Biochemist: The target is an OmpA family protein from Variovorax.

Target sequence: MVLVDCSHFFAPHIASSTSIVLAEGALYYLKDSTELQPNDLVTLQSVACDAKATGNRVTLEGNASSDEKHPDQLSLRRAIDVKDRLIRHGVHSDQIAIAAYGVKRPTVSNELPEGRALNRVLFFSAGPVSSGECSKMIRSFPRT

Starting minibinder: MSFSEELREKILRLFRENGLSVRIRLLNPSSEPSRRQLQVTYIDEDGEEHRALLIDAETGKILGYNFDSIKNPNAKEVFREAIRLVKSL

This is the structural model for those sequences.
Amino acid sequence: MVLVDCSHFFAPHIASSTSIVLAEGALYYLKDSTELQPNDLVTLQSVACDAKATGNRVTLEGNASSDEKHPDQLSLRRAIDVKDRLIRHGVHSDQIAIAAYGVKRPTVSNELPEGRALNRVLFFSAGPVSSGECSKMIRSFPRT
Amino acid sequence: MSFSEELREKILRLFRENGLSVRIRLLNPSSEPSRRQLQVTYIDEDGEEHRALLIDAETGKILGYNFDSIKNPNAKEVFREAIRLVKSL
């Protein structure tokens, strides 16, 4: 087992406040796949280090393109796979919220192959919750 | 100010001048330049979000768009103007 080295991604004593300037991002997939690329794995290590240091919530939104099989299930598997990876890196499961939209919230049109590739995506955000619904969810999040 | 910050501000200004609300997110800001994207999401009068436009944050290339869920024809036209604005840069 390889321990995650957080020193590579954060300033030592104020990393939590610096990293709160938010990791928002997109992870792209090949058709019908949940496999992540090496650069995406590096990104998730950074997200995990920040979440461990701050206790901030991580939100994961899985999506699928219109030409993928079982898109509701696939978008959910994408979100669960990333959640499981964050947990393996030491993030508490109660810090992580997932959503899965299948083909219902496409980022771009599904009419062309290039657009479908861009819709095979997981969006993530990590950081402090803005007002409203997200603040309410965090309040219900048990301290562990 | 970086190109992506200038682009974001120009798009925000265009929508504000037309009385419309959008959210613009910079995706993957800490990754290599080819992964950095601006995502423009329309916020309608009911507060519902509609993902509409994706732009390469480093080059301004339009990666794609989707206006199908947007009912307001004025909002669609402003998105077309945003595309023209981005292409002119």

Structural biologist: All the structures and binding outcomes here are computed, not measured.

Biochemist: True or false: in the first trial, N28L strengthens binding.

Structural biologist: True, predicted binding improves. On the binder's first strand, Leu28 keeps Asn28's backbone pairing with target Glu24 and trades a hydrogen bond to Ala26 for packing against target Phe124 and Ile138. Hydrophobic burial may help, although the pose also shifts. This becomes the reference, the design we build on and compare against.

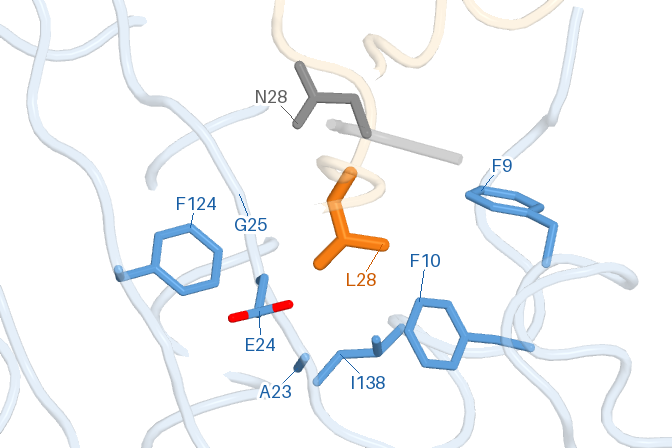
N28L, with the old side chain gray, the new one orange, and target residues including Glu24, Phe124 and Ile138 blue. Throughout, dashed lines are the polar contacts of just the one model drawn; a bond that most other predictions lack is treated as absent in the text.

Biochemist: After L28R/N66W, does binding go down?

Structural biologist: Yes, predicted binding drops sharply. In the reference, binder Leu28 lies against target Phe124 and Ile138, and loop residue Asn66 against target Val108. The variant cannot be placed reliably, so I cannot blame either substitution.

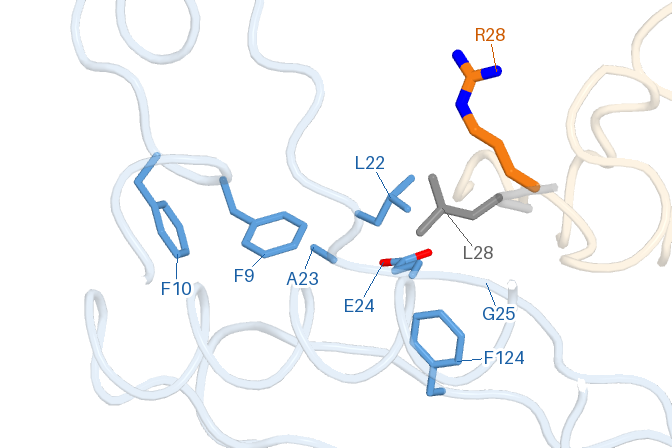
L28R beside target Glu24, Gly25 and Phe124.

Biochemist: Could R51Q weaken the interaction?

Structural biologist: Yes, it is predicted to. Arg51, on the binder's third strand, forms a salt bridge with target Glu61, hydrogen-bonds to Asn63 and the Arg105 backbone, and rests against Thr107 and Phe123. The shorter, neutral glutamine offers only a hydrogen bond to Thr107, apparently a poor exchange.

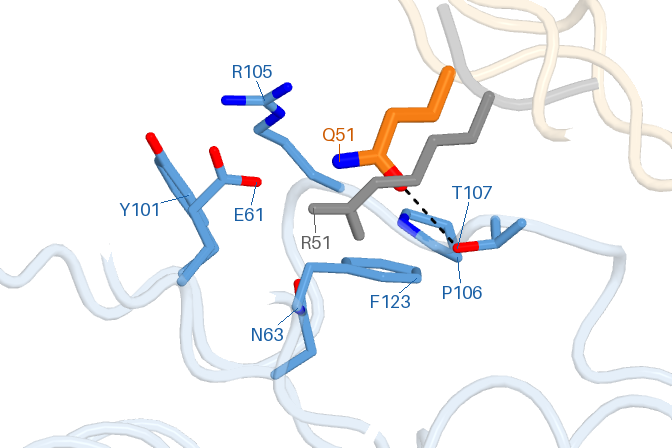
R51Q among target Glu61, Asn63, Arg105, Thr107 and Phe123.

Biochemist: Does P29V/S30P retain, exceed or fall short of the reference's binding?

Structural biologist: It exceeds it in the prediction, and both substitutions carry forward. In this binder loop, Ser30 only grazes the target, whereas Pro30 nestles against target Leu27, Asn39, Asp40 and Thr43. Position 29 switches from target Phe141 to Tyr28, and in the shifted pose binder Leu28 gains backbone pairing with target Ala26. The closer fit may explain the gain, but neither substitution can claim it alone.

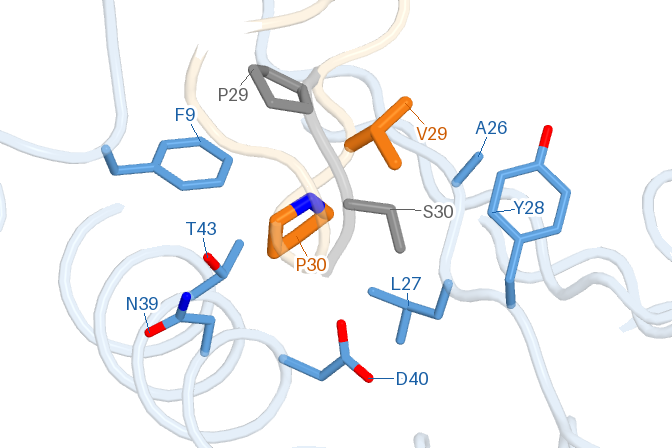
P29V/S30P with target Leu27, Tyr28, Asn39, Asp40 and Thr43.

Biochemist: With L20F, would the binder hold on more firmly?

Structural biologist: No, the predicted hold is about the same. Neither leucine nor phenylalanine at this loop position makes lasting contact with the target. The reference stands.

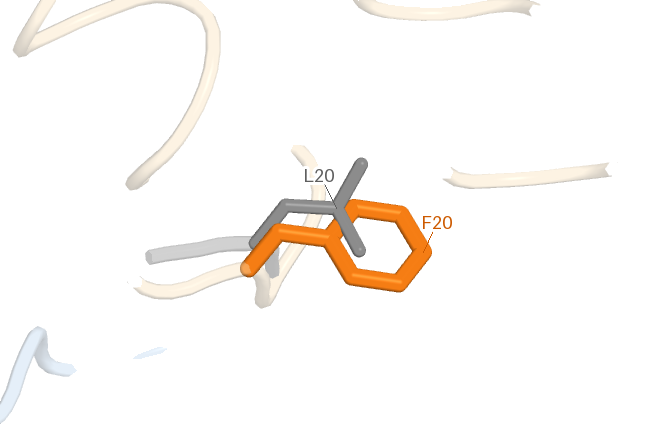
L20F, with no target residue near enough to draw.

Biochemist: True or false: P33A/L54E strengthens binding.

Structural biologist: False; predicted binding weakens. Leu54, on the binder's third strand, covers target Thr107, Val108 and Leu118. Glutamate loses Leu118 and brings charge to a largely nonpolar patch, a plausible cost. However, Ala33 also gives up the binder loop's faint contact with target Asn39, so the cause is not isolated.

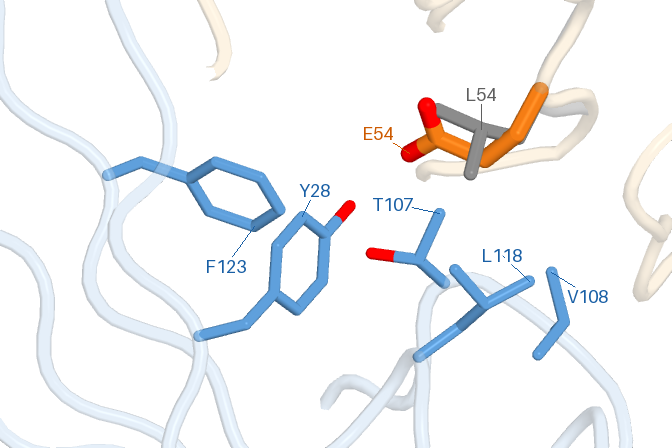
L54E facing target Thr107, Val108 and Leu118.

Biochemist: Does binding go down after P30S/Y65F?

Structural biologist: No, it is predicted to stay level. Binder Ser30 still touches target Leu27 and Thr43, and its hydrogen bonds to Ala26, Asp40 and Thr43 may compensate for losing the proline ring. On the binder's fourth strand, Phe65 keeps the backbone pairing with target Ser109, which needs no tyrosine hydroxyl. Neither substitution is kept.

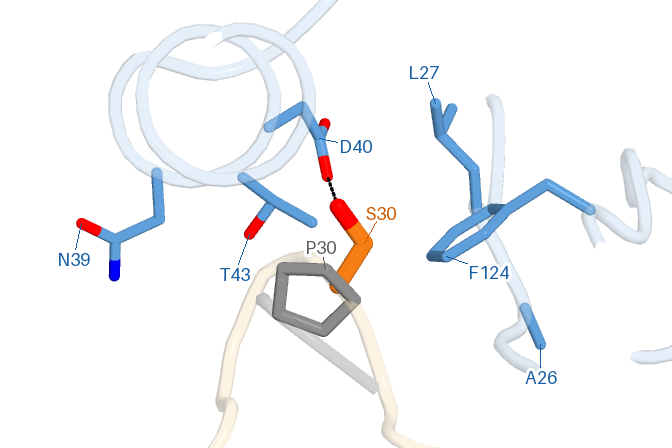
P30S near target Ala26, Leu27, Asp40 and Thr43.

Biochemist: Could Q37V weaken the interaction?

Structural biologist: Yes, and the predicted loss is large. Gln37, on the binder's second strand, both hydrogen-bonds to target Tyr28 and lies against it. Valine makes no consistent contact, and the pose moves. Glutamine's reach and polar tip seem to suit this tyrosine.

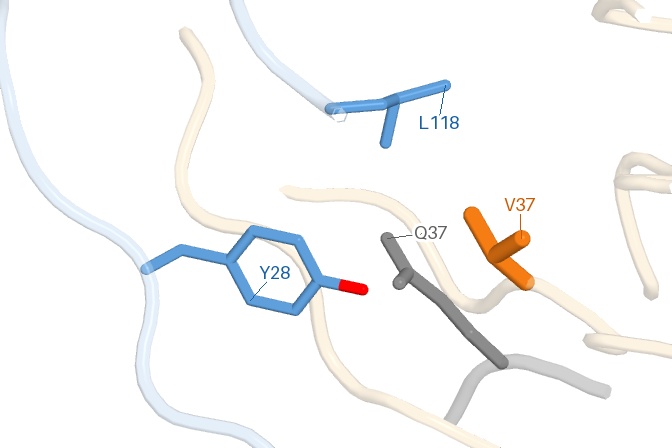
Q37V with target Tyr28 and Leu118.

Biochemist: Does R25H retain, exceed or fall short of the reference's binding?

Structural biologist: It retains it, as modelled. Arg25, on the binder's first strand, forms salt bridges with target Glu24 and Glu61. Histidine loses those but touches and hydrogen-bonds to Glu24, suggesting that a full positive charge is dispensable. The reference keeps arginine.

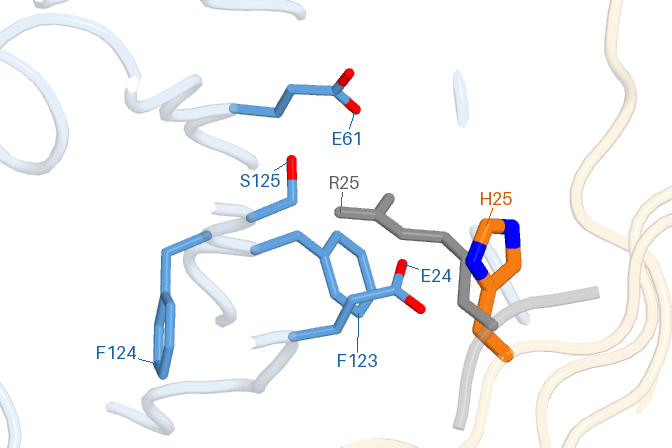
R25H near target Glu24, Glu61 and Phe123.

Biochemist: Would E48R give a firmer hold?

Structural biologist: No, the computed hold is much as before. Glu48, on the binder's third strand, pairs with the opposite charge of target Arg105, while arginine finds no steady partner. That salt bridge appears to matter little, and the reference is unchanged.

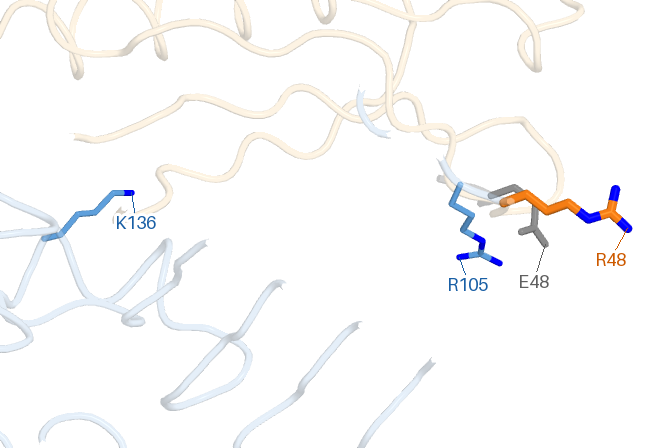
E48R with target Arg105 and Lys136.

Biochemist: True or false: L27K/N66F strengthens binding.

Structural biologist: False; predicted binding is far weaker. Leu27, on the binder's first strand, lies over target Glu24, Gly25, Ala26 and Phe123, while binder Asn66 touches target Val108. Burying lysine's charge could be costly, but no dependable pose emerges to show what either substitution does.

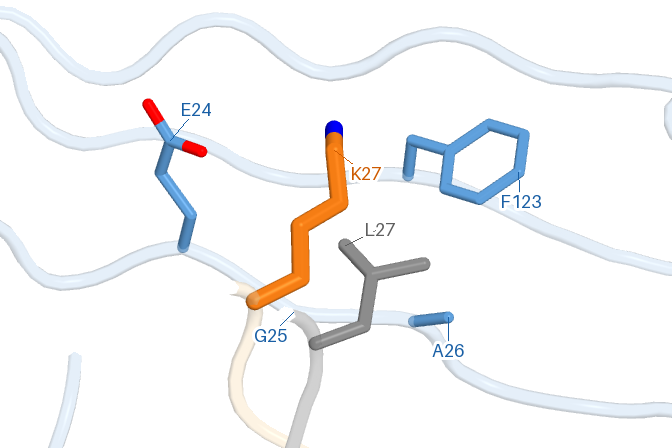
L27K beside target Glu24, Gly25, Ala26 and Phe123.

Biochemist: After E32D/R51P, does binding go down?

Structural biologist: No, predicted binding goes up, and this becomes the reference. Binder loop residue 32 has no stable target contact in either form. Pro51 gives up arginine's salt bridge and hydrogen bonds but still rests against target Arg105 and Thr107. Meanwhile, binder Gln39 gains a hydrogen bond to target Thr107, and binder Asn66 one to the backbone of target Pro106. Proline may let that target loop settle more snugly, though its effect is not separated from Asp32's.

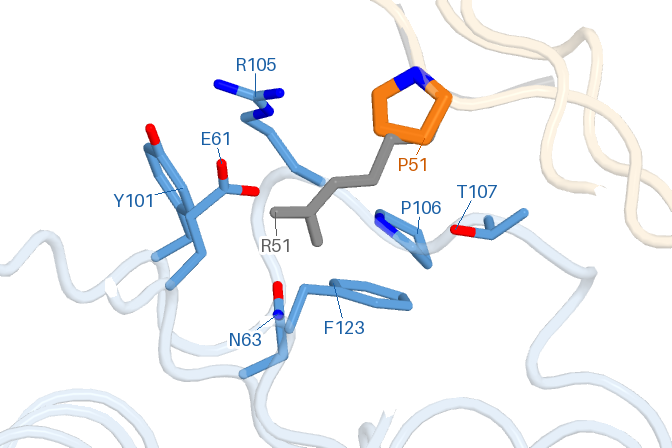
R51P among target Glu61, Arg105, Pro106 and Thr107.

Biochemist: Could L28N/P30S weaken the interaction?

Structural biologist: Unlikely; it is predicted to stay similar. Binder Asn28 preserves the backbone pairing with target Glu24 and Ala26, and binder Ser30 hydrogen-bonds to target Ala26, Asp40 and Thr43. Leu28 and Pro30 stay in the reference, but in this setting the original pair serves about as well.

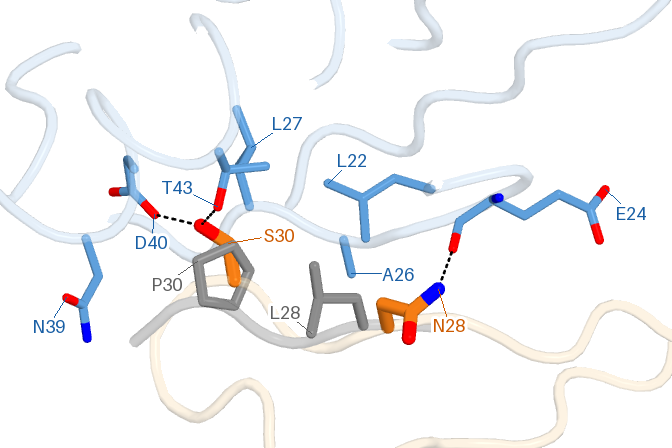
L28N/P30S with target Glu24, Ala26, Asp40 and Thr43.

Biochemist: Does R25K/Y65S retain, exceed or fall short of the reference's binding?

Structural biologist: It is expected to retain it. Binder Lys25 still touches target Glu24 but loses arginine's contacts with Glu61, Phe123 and Ser125. Binder Ser65 maintains the backbone pairing with target Ser109, so an aromatic ring seems unnecessary there. Neither substitution carries forward.

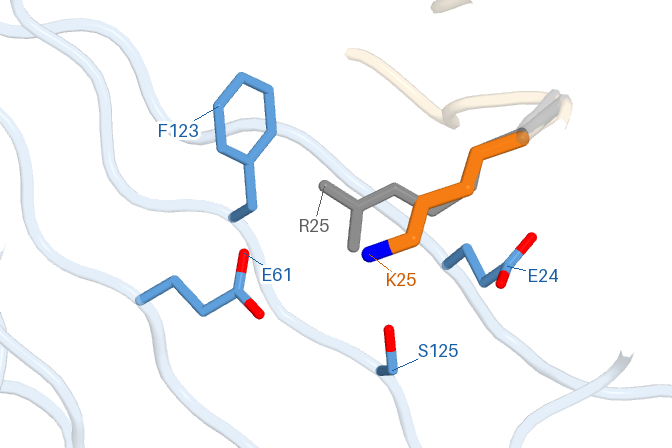
R25K near target Glu24, Glu61, Phe123 and Ser125.

Biochemist: With L28Q/L54A, would the binder hold on more firmly?

Structural biologist: No, far less firmly, by prediction. The pose changes, and binder Gln28 loses the backbone pairing with target Glu24 and Ala26. Binder Ala54 scarcely reaches target Val108 and Leu118, which leucine covers. Separate anchoring points suffer together, so either substitution could be responsible.

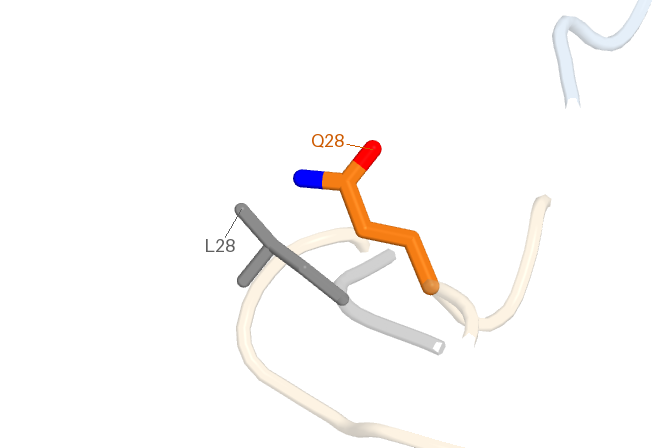
L28Q, with the old binder laid onto the new pose and no target residue close enough to draw.

Biochemist: True or false: L54V/G64L strengthens binding.

Structural biologist: False; modelled binding is much weaker. Binder Val54 keeps target Leu118 but loses Thr107 and Val108. On the binder's fourth strand, Leu64 presses against target Val108 and Leu118, where glycine only brushes Val108. The pose shifts, suggesting that bulk added nearby is no replacement for Leu54, or gets in the way itself.

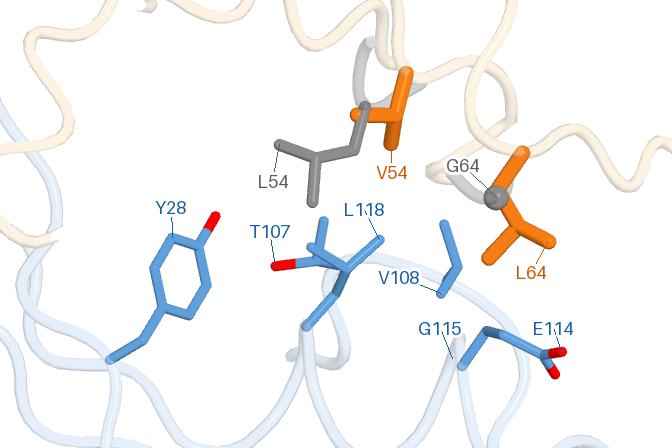
L54V/G64L facing target Thr107, Val108 and Leu118.

Biochemist: Does binding go down with L27K alone?

Structural biologist: Yes, predicted binding falls. Binder Lys27 still touches target Gly25 and Phe123 and gains a salt bridge to Glu24, but loses Ala26. As the pose moves, binder Arg25 also pairs with Glu24 and leaves target Glu61, Phe123 and Ser125. I infer that nonpolar packing is worth more here than the new charge pair.

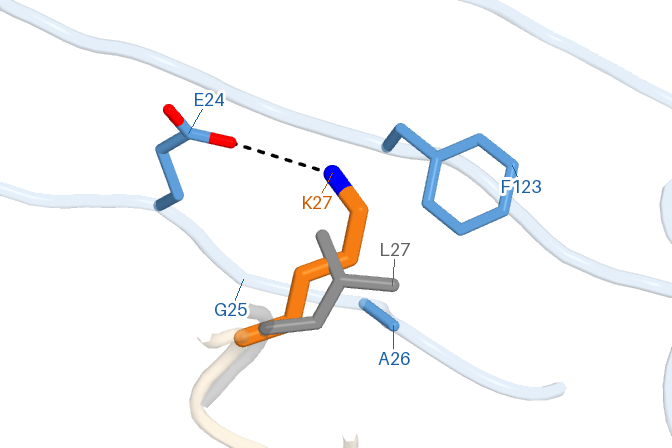
L27K with target Glu24, Gly25, Ala26 and Phe123.

Biochemist: Could L26Y/P51H weaken the interaction?

Structural biologist: Yes, that is the prediction. Position 26, on the binder's first strand, only skims target Glu24 either way. Binder His51 keeps target Thr107, loses Arg105, and adds contact with Phe123 and a hydrogen bond to Glu61. The shifted pose brings binder Glu49 near target Glu61 and costs binder Arg25 and Leu27 some packing. That repulsion and loosening may outweigh the gains, whichever substitution causes them.

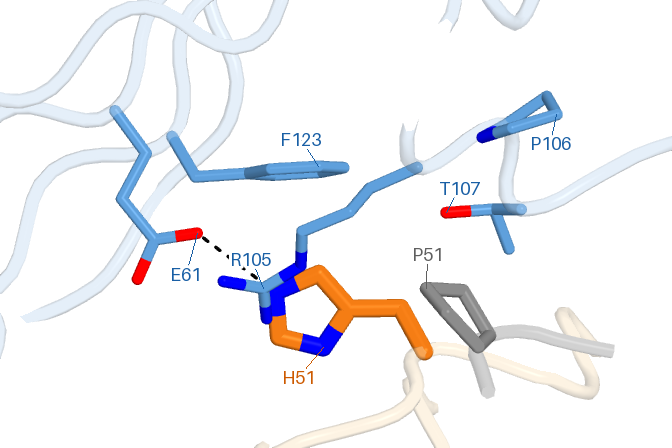
P51H among target Glu61, Arg105, Thr107 and Phe123.

Biochemist: Does L28K retain, exceed or fall short of the reference's binding?

Structural biologist: It retains it in the prediction, leaving the reference unchanged. Like leucine, binder Lys28 pairs with the backbone of target Glu24 and Ala26, so in this pose the main chain appears to do the work.

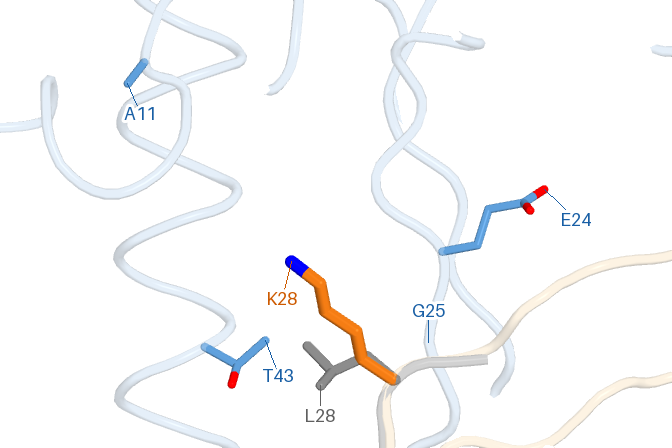
L28K near target Ala11, Glu24, Gly25 and Thr43.

Biochemist: Which design is best overall?

Structural biologist: The one carrying N28L/P29V/S30P/E32D/R51P. It is predicted to bind far better than the start, with a confidently modelled interface.

Its sequence: MSFSEELREKILRLFRENGLSVRIRLLLVPSDPSRRQLQVTYIDEDGEEHPALLIDAETGKILGYNFDSIKNPNAKEVFREAIRLVKSL

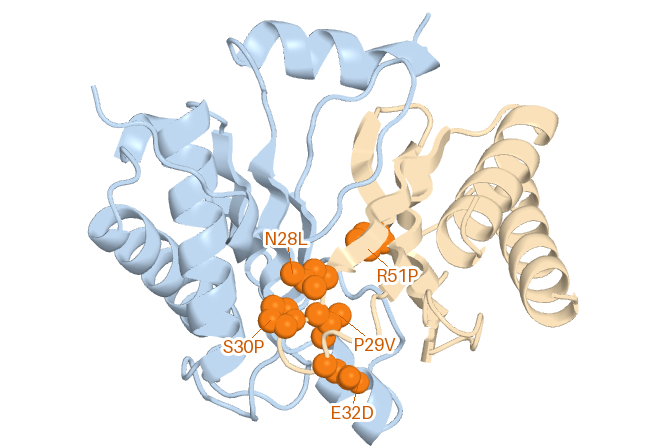
The final complex, with the target pale blue, the binder pale orange, and side chains that differ from the start as orange spheres.

Biochemist: What does this target want from a binder?

Structural biologist: The predictions favor backbone pairing from binder position 28 to target Glu24 and Ala26, and from position 65 to target Ser109, with some freedom in both side chains. The clearest side-chain preferences are a nonpolar Leu27 against target Gly25 and Phe123, and a long, polar Gln37 reaching target Tyr28. Leu54 also seems suited to target Val108 and Leu118, although its replacements all come with a second substitution.

They also favor binder Val29 against target Tyr28, proline or serine at 30 beside target Asp40 and Thr43, and Pro51, introduced alongside Asp32, against target Arg105 and Thr107. Binder Gln39 and Asn66 add hydrogen bonds to that same target loop, while position 25 accepts arginine, histidine or lysine.

In the binder, the predictions argue against lysine at 27, valine at 37 and glutamine at 51. More tentatively, since the evidence comes from paired substitutions, they discourage a smaller or charged residue at 54, histidine at 51, and bulk at 64 or 66.